Scientist: Which surface of the target, the endoribonuclease YbeY, does the binder cover?

Colleague: A patch of strands, with a helix on one side and a long, largely hydrophobic loop on the other. Structures and outcomes alike are computed here, not measured in an assay.

Scientist: The target sequence is: MNKYSVKLDLFKNKDSRIPSKKHFKNLVQIISNIQKKSIFVSIKCVKKIEMIRLNKLYRNINKETNILAFPFKGPIVNQELKNFVGDLAICYETVIQEAIQGNKSILYHFSHIIIHGILHLIGFDHLNNSSAKKMESLERKILLILD

The starting minibinder, our first baseline, is: MEEIVEKFAKIVEKAEKGEGDPKDLIKELKKLIKEAEKLLSKMIGMPEGASLEEFQEALYGGKDYENDDYVFILALYLFRVIQQMEALLKKLQQ

Predicted starting complex, target first:
Amino acid sequence: MNKYSVKLDLFKNKDSRIPSKKHFKNLVQIISNIQKKSIFVSIKCVKKIEMIRLNKLYRNINKETNILAFPFKGPIVNQELKNFVGDLAICYETVIQEAIQGNKSILYHFSHIIIHGILHLIGFDHLNNSSAKKMESLERKILLILD
Amino acid sequence: MEEIVEKFAKIVEKAEKGEGDPKDLIKELKKLIKEAEKLLSKMIGMPEGASLEEFQEALYGGKDYENDDYVFILALYLFRVIQQMEALLKKLQQ
Repeated sequence: MNKYSVKLDLFKNKDSRIPSKKHFKNLVQIISNIQKKSIFVSIKCVKKIEMIRLNKLYRNINKETNILAFPFKGPIVNQELKNFVGDLAICYETVIQEAIQGNKSILYHFSHIIIHGILHLIGFDHLNNSSAKKMESLERKILLILD
Repeated sequence: MEEIVEKFAKIVEKAEKGEGDPKDLIKELKKLIKEAEKLLSKMIGMPEGASLEEFQEALYGGKDYENDDYVFILALYLFRVIQQMEALLKKLQQ
């Protein structure tokens, strides 16, 4: 029984290699249970050309990246948005290419990238060795629970 | 969009501290909501005067509105800010 509620808004393209909404929601639920926090996250799957535009405008870097995180920084007043953490933009084409090049399961690599993104939205970072090891350890724990 | 979020945060702070005339806070918030809705309408190509429900249908269920993925992410963010502003307005008017 899940003690902590989760909500997922998912906007994905028609590509069968993109994981199901059920899979993404399960990832959010695992993180929610470990963190003992209810989580509402929005995920948009984007094409490579759109990710280049996002990365240029957001970070002033003229190339694609696999994921960008947009933490919600506004005041939380609305009860429906109580647990909203922000938005993730994931470049599914780049993630798939990385999985193939790395000889990794597409599903596994998607899961790792999404977990990484959600941890960033809820306040984890890897700015120093200590925080990086903590974040990596948590990522591995979540991935083990998946399968 | 940053300016709208910053103005909203200041209104929330005043409301929490009990500062200022509540009527002035409500007026200020209503003006900010209209500013945010106008921006959102421009971003997703809707006529001015669209309701919050119409924005939700456009963002969640609609196709046929011209949107780049970049604009959609920003529009969704702004939509959520508007939802927060409407919730505060409702609380202040009670």

What is the net effect of the replacement Y77L on binding?

Colleague: A large predicted loss, so the baseline stays. Binder Tyr77, in helix 4, rests against target Phe72 and hydrogen-bonds to the backbone of target Lys73. With leucine, no reliable complex emerges. It lacks both the ring and the hydroxyl, and either could matter.

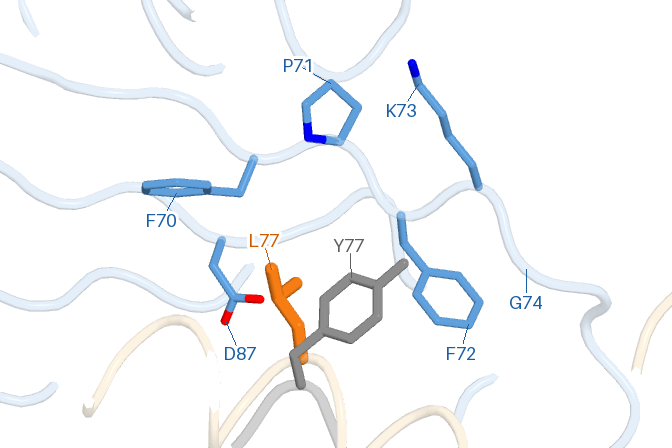
Y77L near target Phe72 and Lys73, with the old side chain gray, the new one orange and target residues blue. In every panel, a dashed line is a polar contact in that particular model; the text follows the consensus of the predictions, so the two can differ.

Scientist: Is G61N expected to increase affinity?

Colleague: Yes, an increase is expected, and it joins the baseline. Neither glycine nor asparagine at this helix 3 position touches the target consistently. Binder Leu74 gains a contact with target Tyr58, but the benefit has no clear explanation.

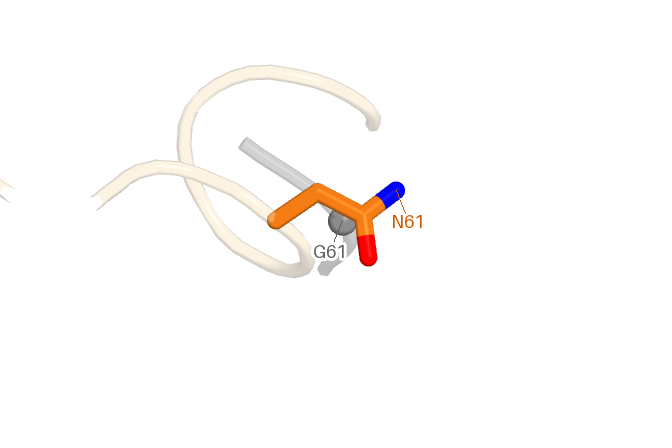
G61N, with no target residue close enough to draw.

Scientist: Does R80L strengthen binding?

Colleague: No, predicted binding gets much weaker, and we drop it. Binder Arg80, in helix 4, forms a salt bridge with target Asp9 and lies against target Leu81 and Phe84. Leucine keeps the nonpolar contacts but loses the bridge, which suggests the charge matters. A hydrogen bond from binder Gln83's backbone to target Asn78 also goes.

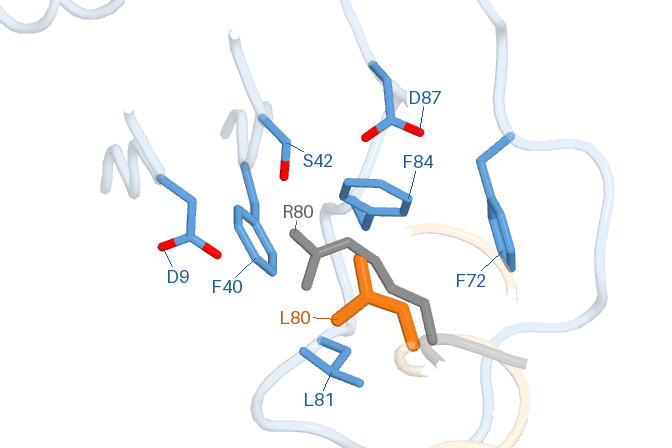
R80L near target Asp9, Leu81 and Phe84.

Scientist: Does R80H hurt or help?

Colleague: It is predicted to hurt, so arginine stays. Histidine touches target Phe40 and Phe84, but the same salt bridge and backbone bond disappear. Being shorter and mostly uncharged, it is probably a poor partner for target Asp9.

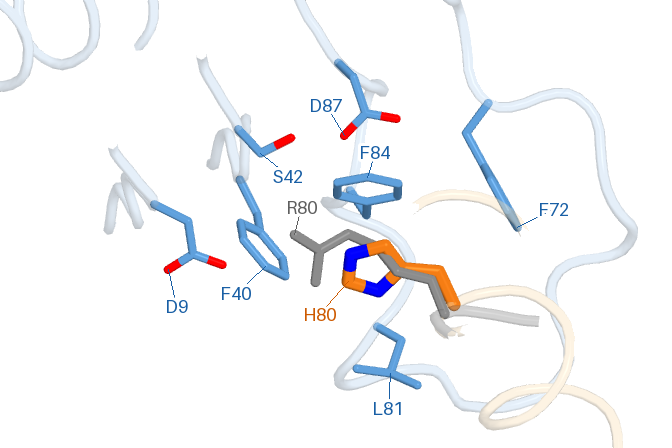
R80H near target Asp9, Phe40 and Phe84.

Scientist: After Q84W, how well does the binder bind?

Colleague: Far less well, by prediction, and the baseline holds. Binder Gln84, in helix 4, sits against Ile76, Asn78 and Leu81 of the target loop, hydrogen-bonding to the backbone of Val77 and Asn78. The tryptophan variant cannot be placed with confidence. Its bulky ring may not fit where the amide does.

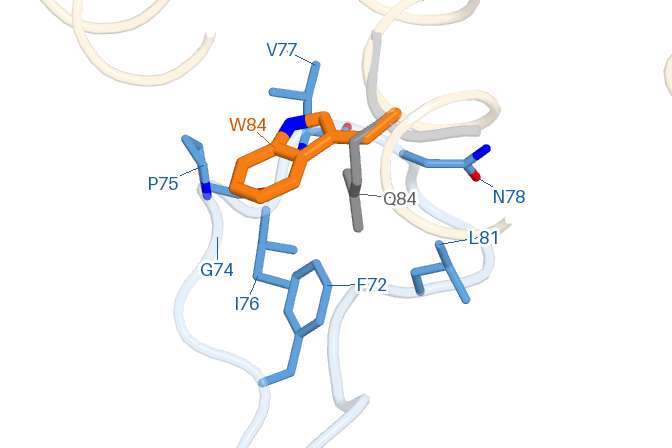
Q84W laid onto the earlier design's pose, near target Ile76, Val77, Asn78 and Leu81.

Scientist: Does D69Y damage binding?

Colleague: It does; modelled binding suffers, so we keep aspartate. Binder Asp69, early in helix 4, pairs with the charge of target Lys44, touches target Val46 and Glu50, and bonds to Glu50 through its backbone. Tyrosine only leans on Lys44, and binder Leu74 loses target Tyr58. A large, neutral ring seems ill suited to this charged spot.

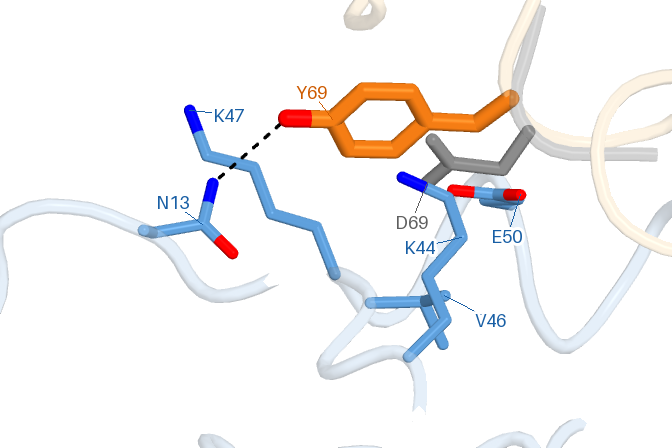
D69Y near target Lys44, Val46 and Glu50.

Scientist: What is the net effect of Q84P?

Colleague: A large predicted loss, and it is discarded. No dependable pose is found. Proline cannot make glutamine's side-chain hydrogen bonds to the target loop, and it may also distort the binder's helix.

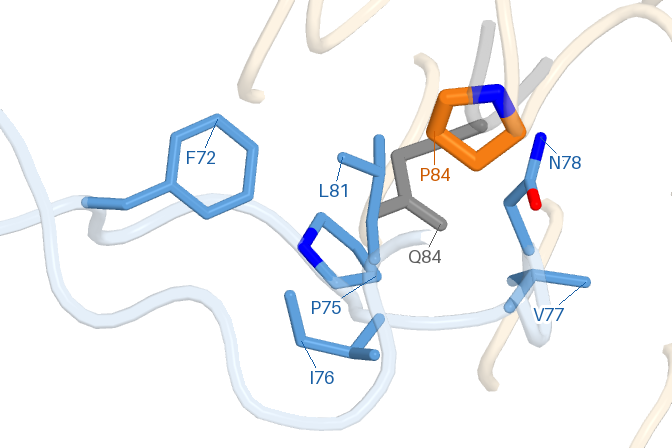
Q84P laid onto the earlier design's pose, near target Ile76, Val77 and Asn78.

Scientist: Is Q84V expected to increase affinity?

Colleague: No, a decrease is expected, so glutamine remains. Valine touches target Phe72 and Pro75 but makes no hydrogen bonds to the loop. Binder Tyr77 also loses its bond to target Lys73, and binder Val81 its contact with target Phe72. Nonpolar contact apparently cannot substitute for bonding to that backbone.

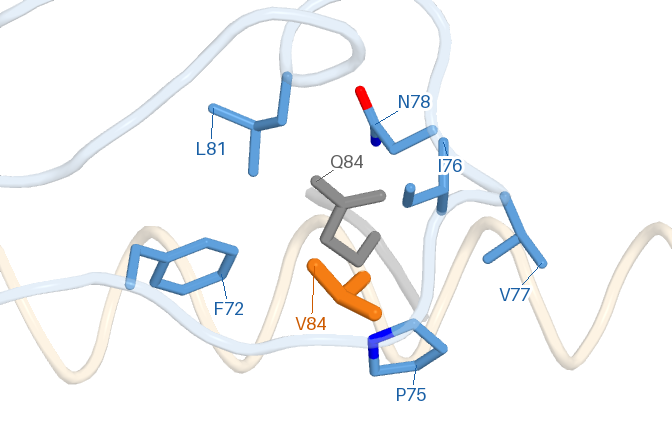
Q84V near target Phe72, Pro75, Val77 and Asn78.

Scientist: Does I73S strengthen binding?

Colleague: No, computed binding gets far weaker, and we leave it out. Binder Ile73, in helix 4, nestles among target Lys44, Leu54 and Phe70, whereas serine reaches only Leu54. Neighbouring binder residues 69 and 70 lose contacts too, and new polar bonds farther along the helix do not compensate. A small, polar side chain probably leaves this hydrophobic site underfilled.

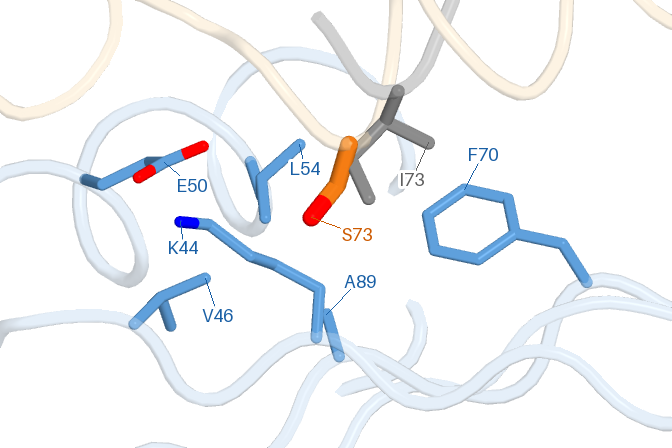
I73S near target Lys44, Leu54 and Phe70.

Scientist: Does Q84N hurt or help?

Colleague: It is predicted to help, and enters the baseline. Asparagine gives up some of glutamine's packing but keeps the hydrogen bonds to the backbone of target Val77 and Asn78, adding one to Pro75. The shorter amide seems to match the loop better. Binder Arg80 also picks up target Phe72. Binder Asp69 loses its salt bridge to target Lys44, so that bridge appears dispensable here.

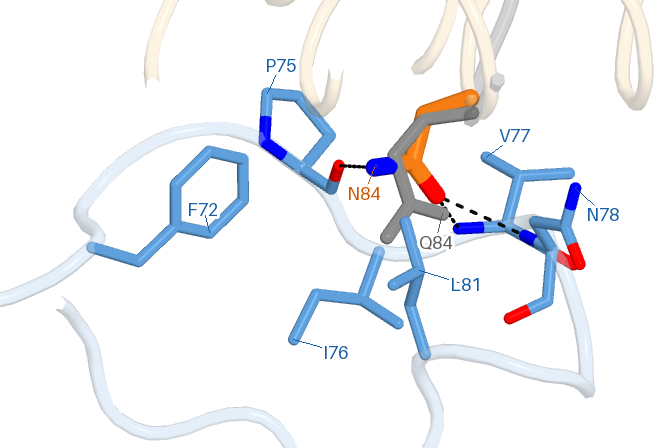
Q84N near target Pro75, Ile76, Val77 and Asn78.

Scientist: After L74P, how well does the binder bind?

Colleague: Probably better than before, by prediction, so this round updates the baseline. Binder Leu74, in helix 4, now lies against target Leu57, while proline only grazes target Tyr58. Binder Asp68 is no longer close to the like-charged target Glu50, which might ease repulsion. Still, proline usually strains a helix, and the contacts don't fully explain the gain.

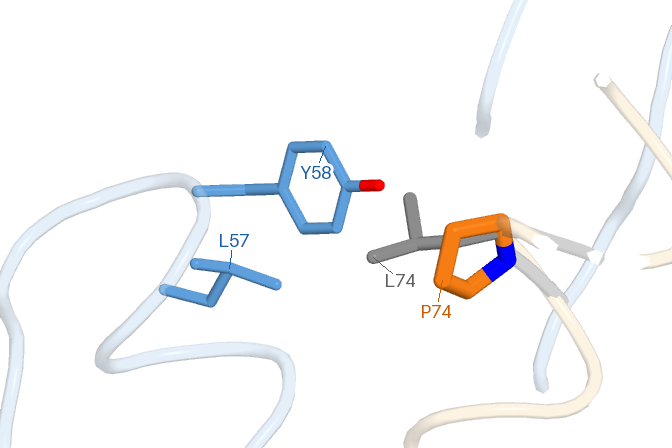
L74P near target Leu57 and Tyr58.

Scientist: Does A9S damage binding?

Colleague: It doesn't; predicted binding is stable, and with no gain we keep alanine. Binder Ala9, in helix 1, rests on target Pro75, which serine just brushes. That small contact seems to contribute little.

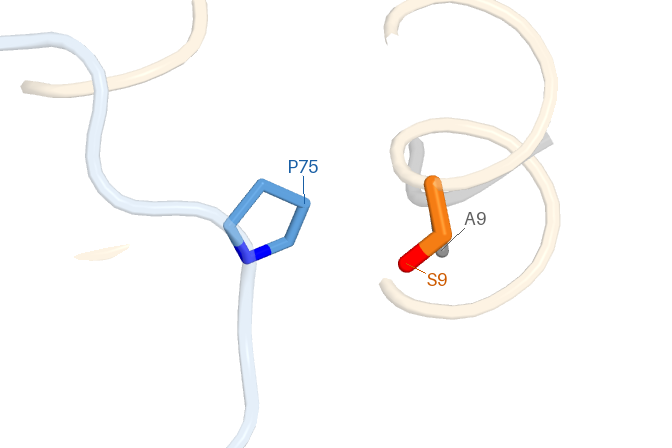
A9S near target Pro75.

Scientist: What is the net effect of Q83L?

Colleague: Essentially none is predicted, so the baseline stands. At this helix 4 position, leucine and glutamine both touch target Leu81 and hydrogen-bond to target Asn78. That bond uses the binder's backbone, which likely explains the tolerance. Binder Arg80 gains a salt bridge to target Asp87 without evident benefit.

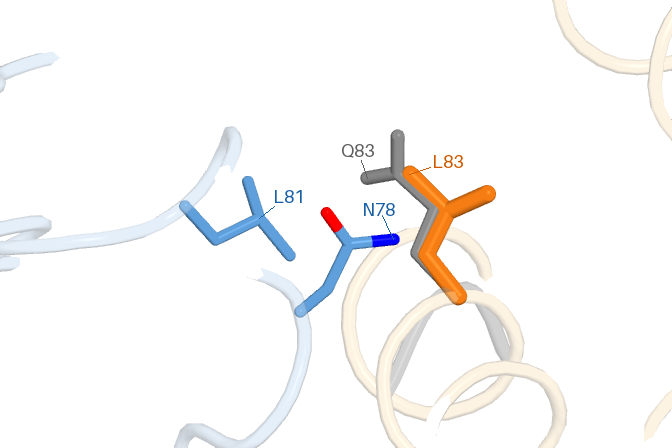
Q83L near target Asn78 and Leu81.

Scientist: Is V12A expected to increase affinity?

Colleague: No, little change is expected, and valine stays. Alanine at this helix 1 position still reaches target Pro75, so the extra bulk seems unnecessary. New polar contacts from binder Asp69 and Arg80 make no apparent difference.

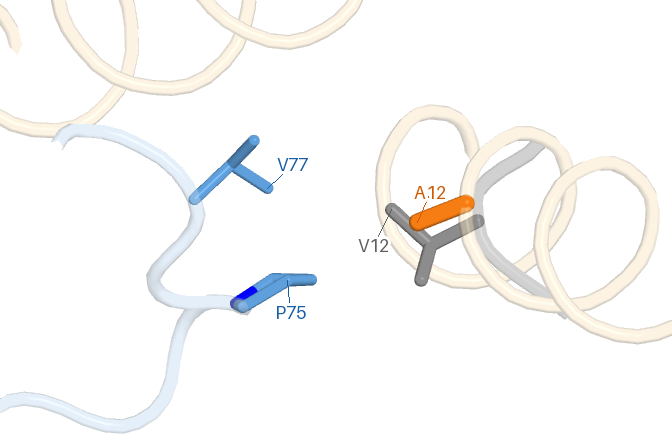
V12A near target Pro75 and Val77.

Scientist: Does N67E strengthen binding?

Colleague: No, modelled binding stays about the same, so it is not adopted. Binder position 67 is in the loop before helix 4, where neither side chain has a lasting target contact, so the added charge presumably finds no partner. Binder Ile73 loses its contact with target Lys44 at no evident cost.

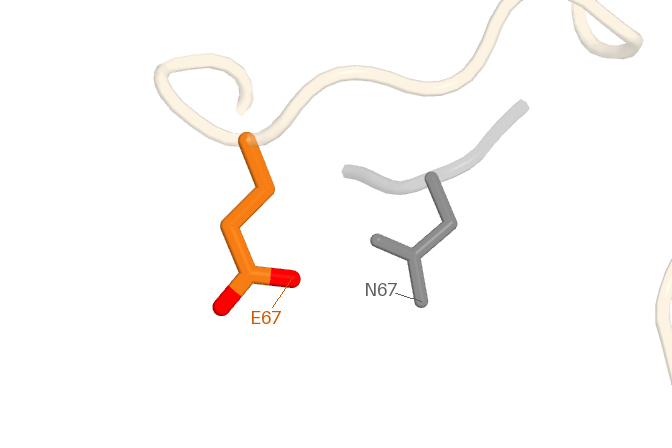
N67E, with the old binder laid onto the new pose and no target residue close enough to draw.

Scientist: Which design is best overall?

Colleague: The one carrying G61N, Q84N and L74P, which has a confidently modelled interface and is predicted to bind far better than the start.

Its sequence is: MEEIVEKFAKIVEKAEKGEGDPKDLIKELKKLIKEAEKLLSKMIGMPEGASLEEFQEALYNGKDYENDDYVFIPALYLFRVIQNMEALLKKLQQ

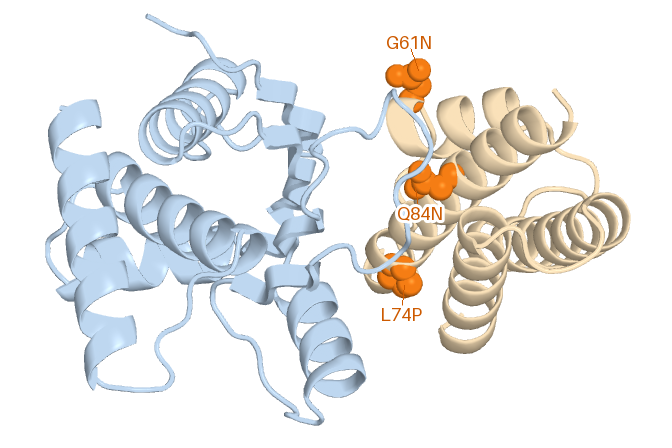
The whole final complex, with the target pale blue, the binder pale orange and side chains that differ from the start as orange spheres.

Scientist: So what does this target want from a binder?

Colleague: The predictions favor an interface carried by helix 4. Binder position 73 wants a sizeable hydrophobic side chain against target Leu54 and Phe70. Position 77 favors tyrosine, to meet target Phe72 and the Lys73 backbone. Position 80 favors arginine, long and positive, reaching target Asp9. Position 84 wants an amide, preferably asparagine, to bond with the backbone of the target loop.

Asparagine at binder position 61 and proline at 74 are favored for less clear reasons, while positions 9, 12, 67 and 83 each tolerate the one replacement tried. The predictions argue against shrinking Ile73 to serine, putting tyrosine at 69, or trading the polar groups at 77, 80 and 84 for purely nonpolar side chains, however hydrophobic the nearby surface looks.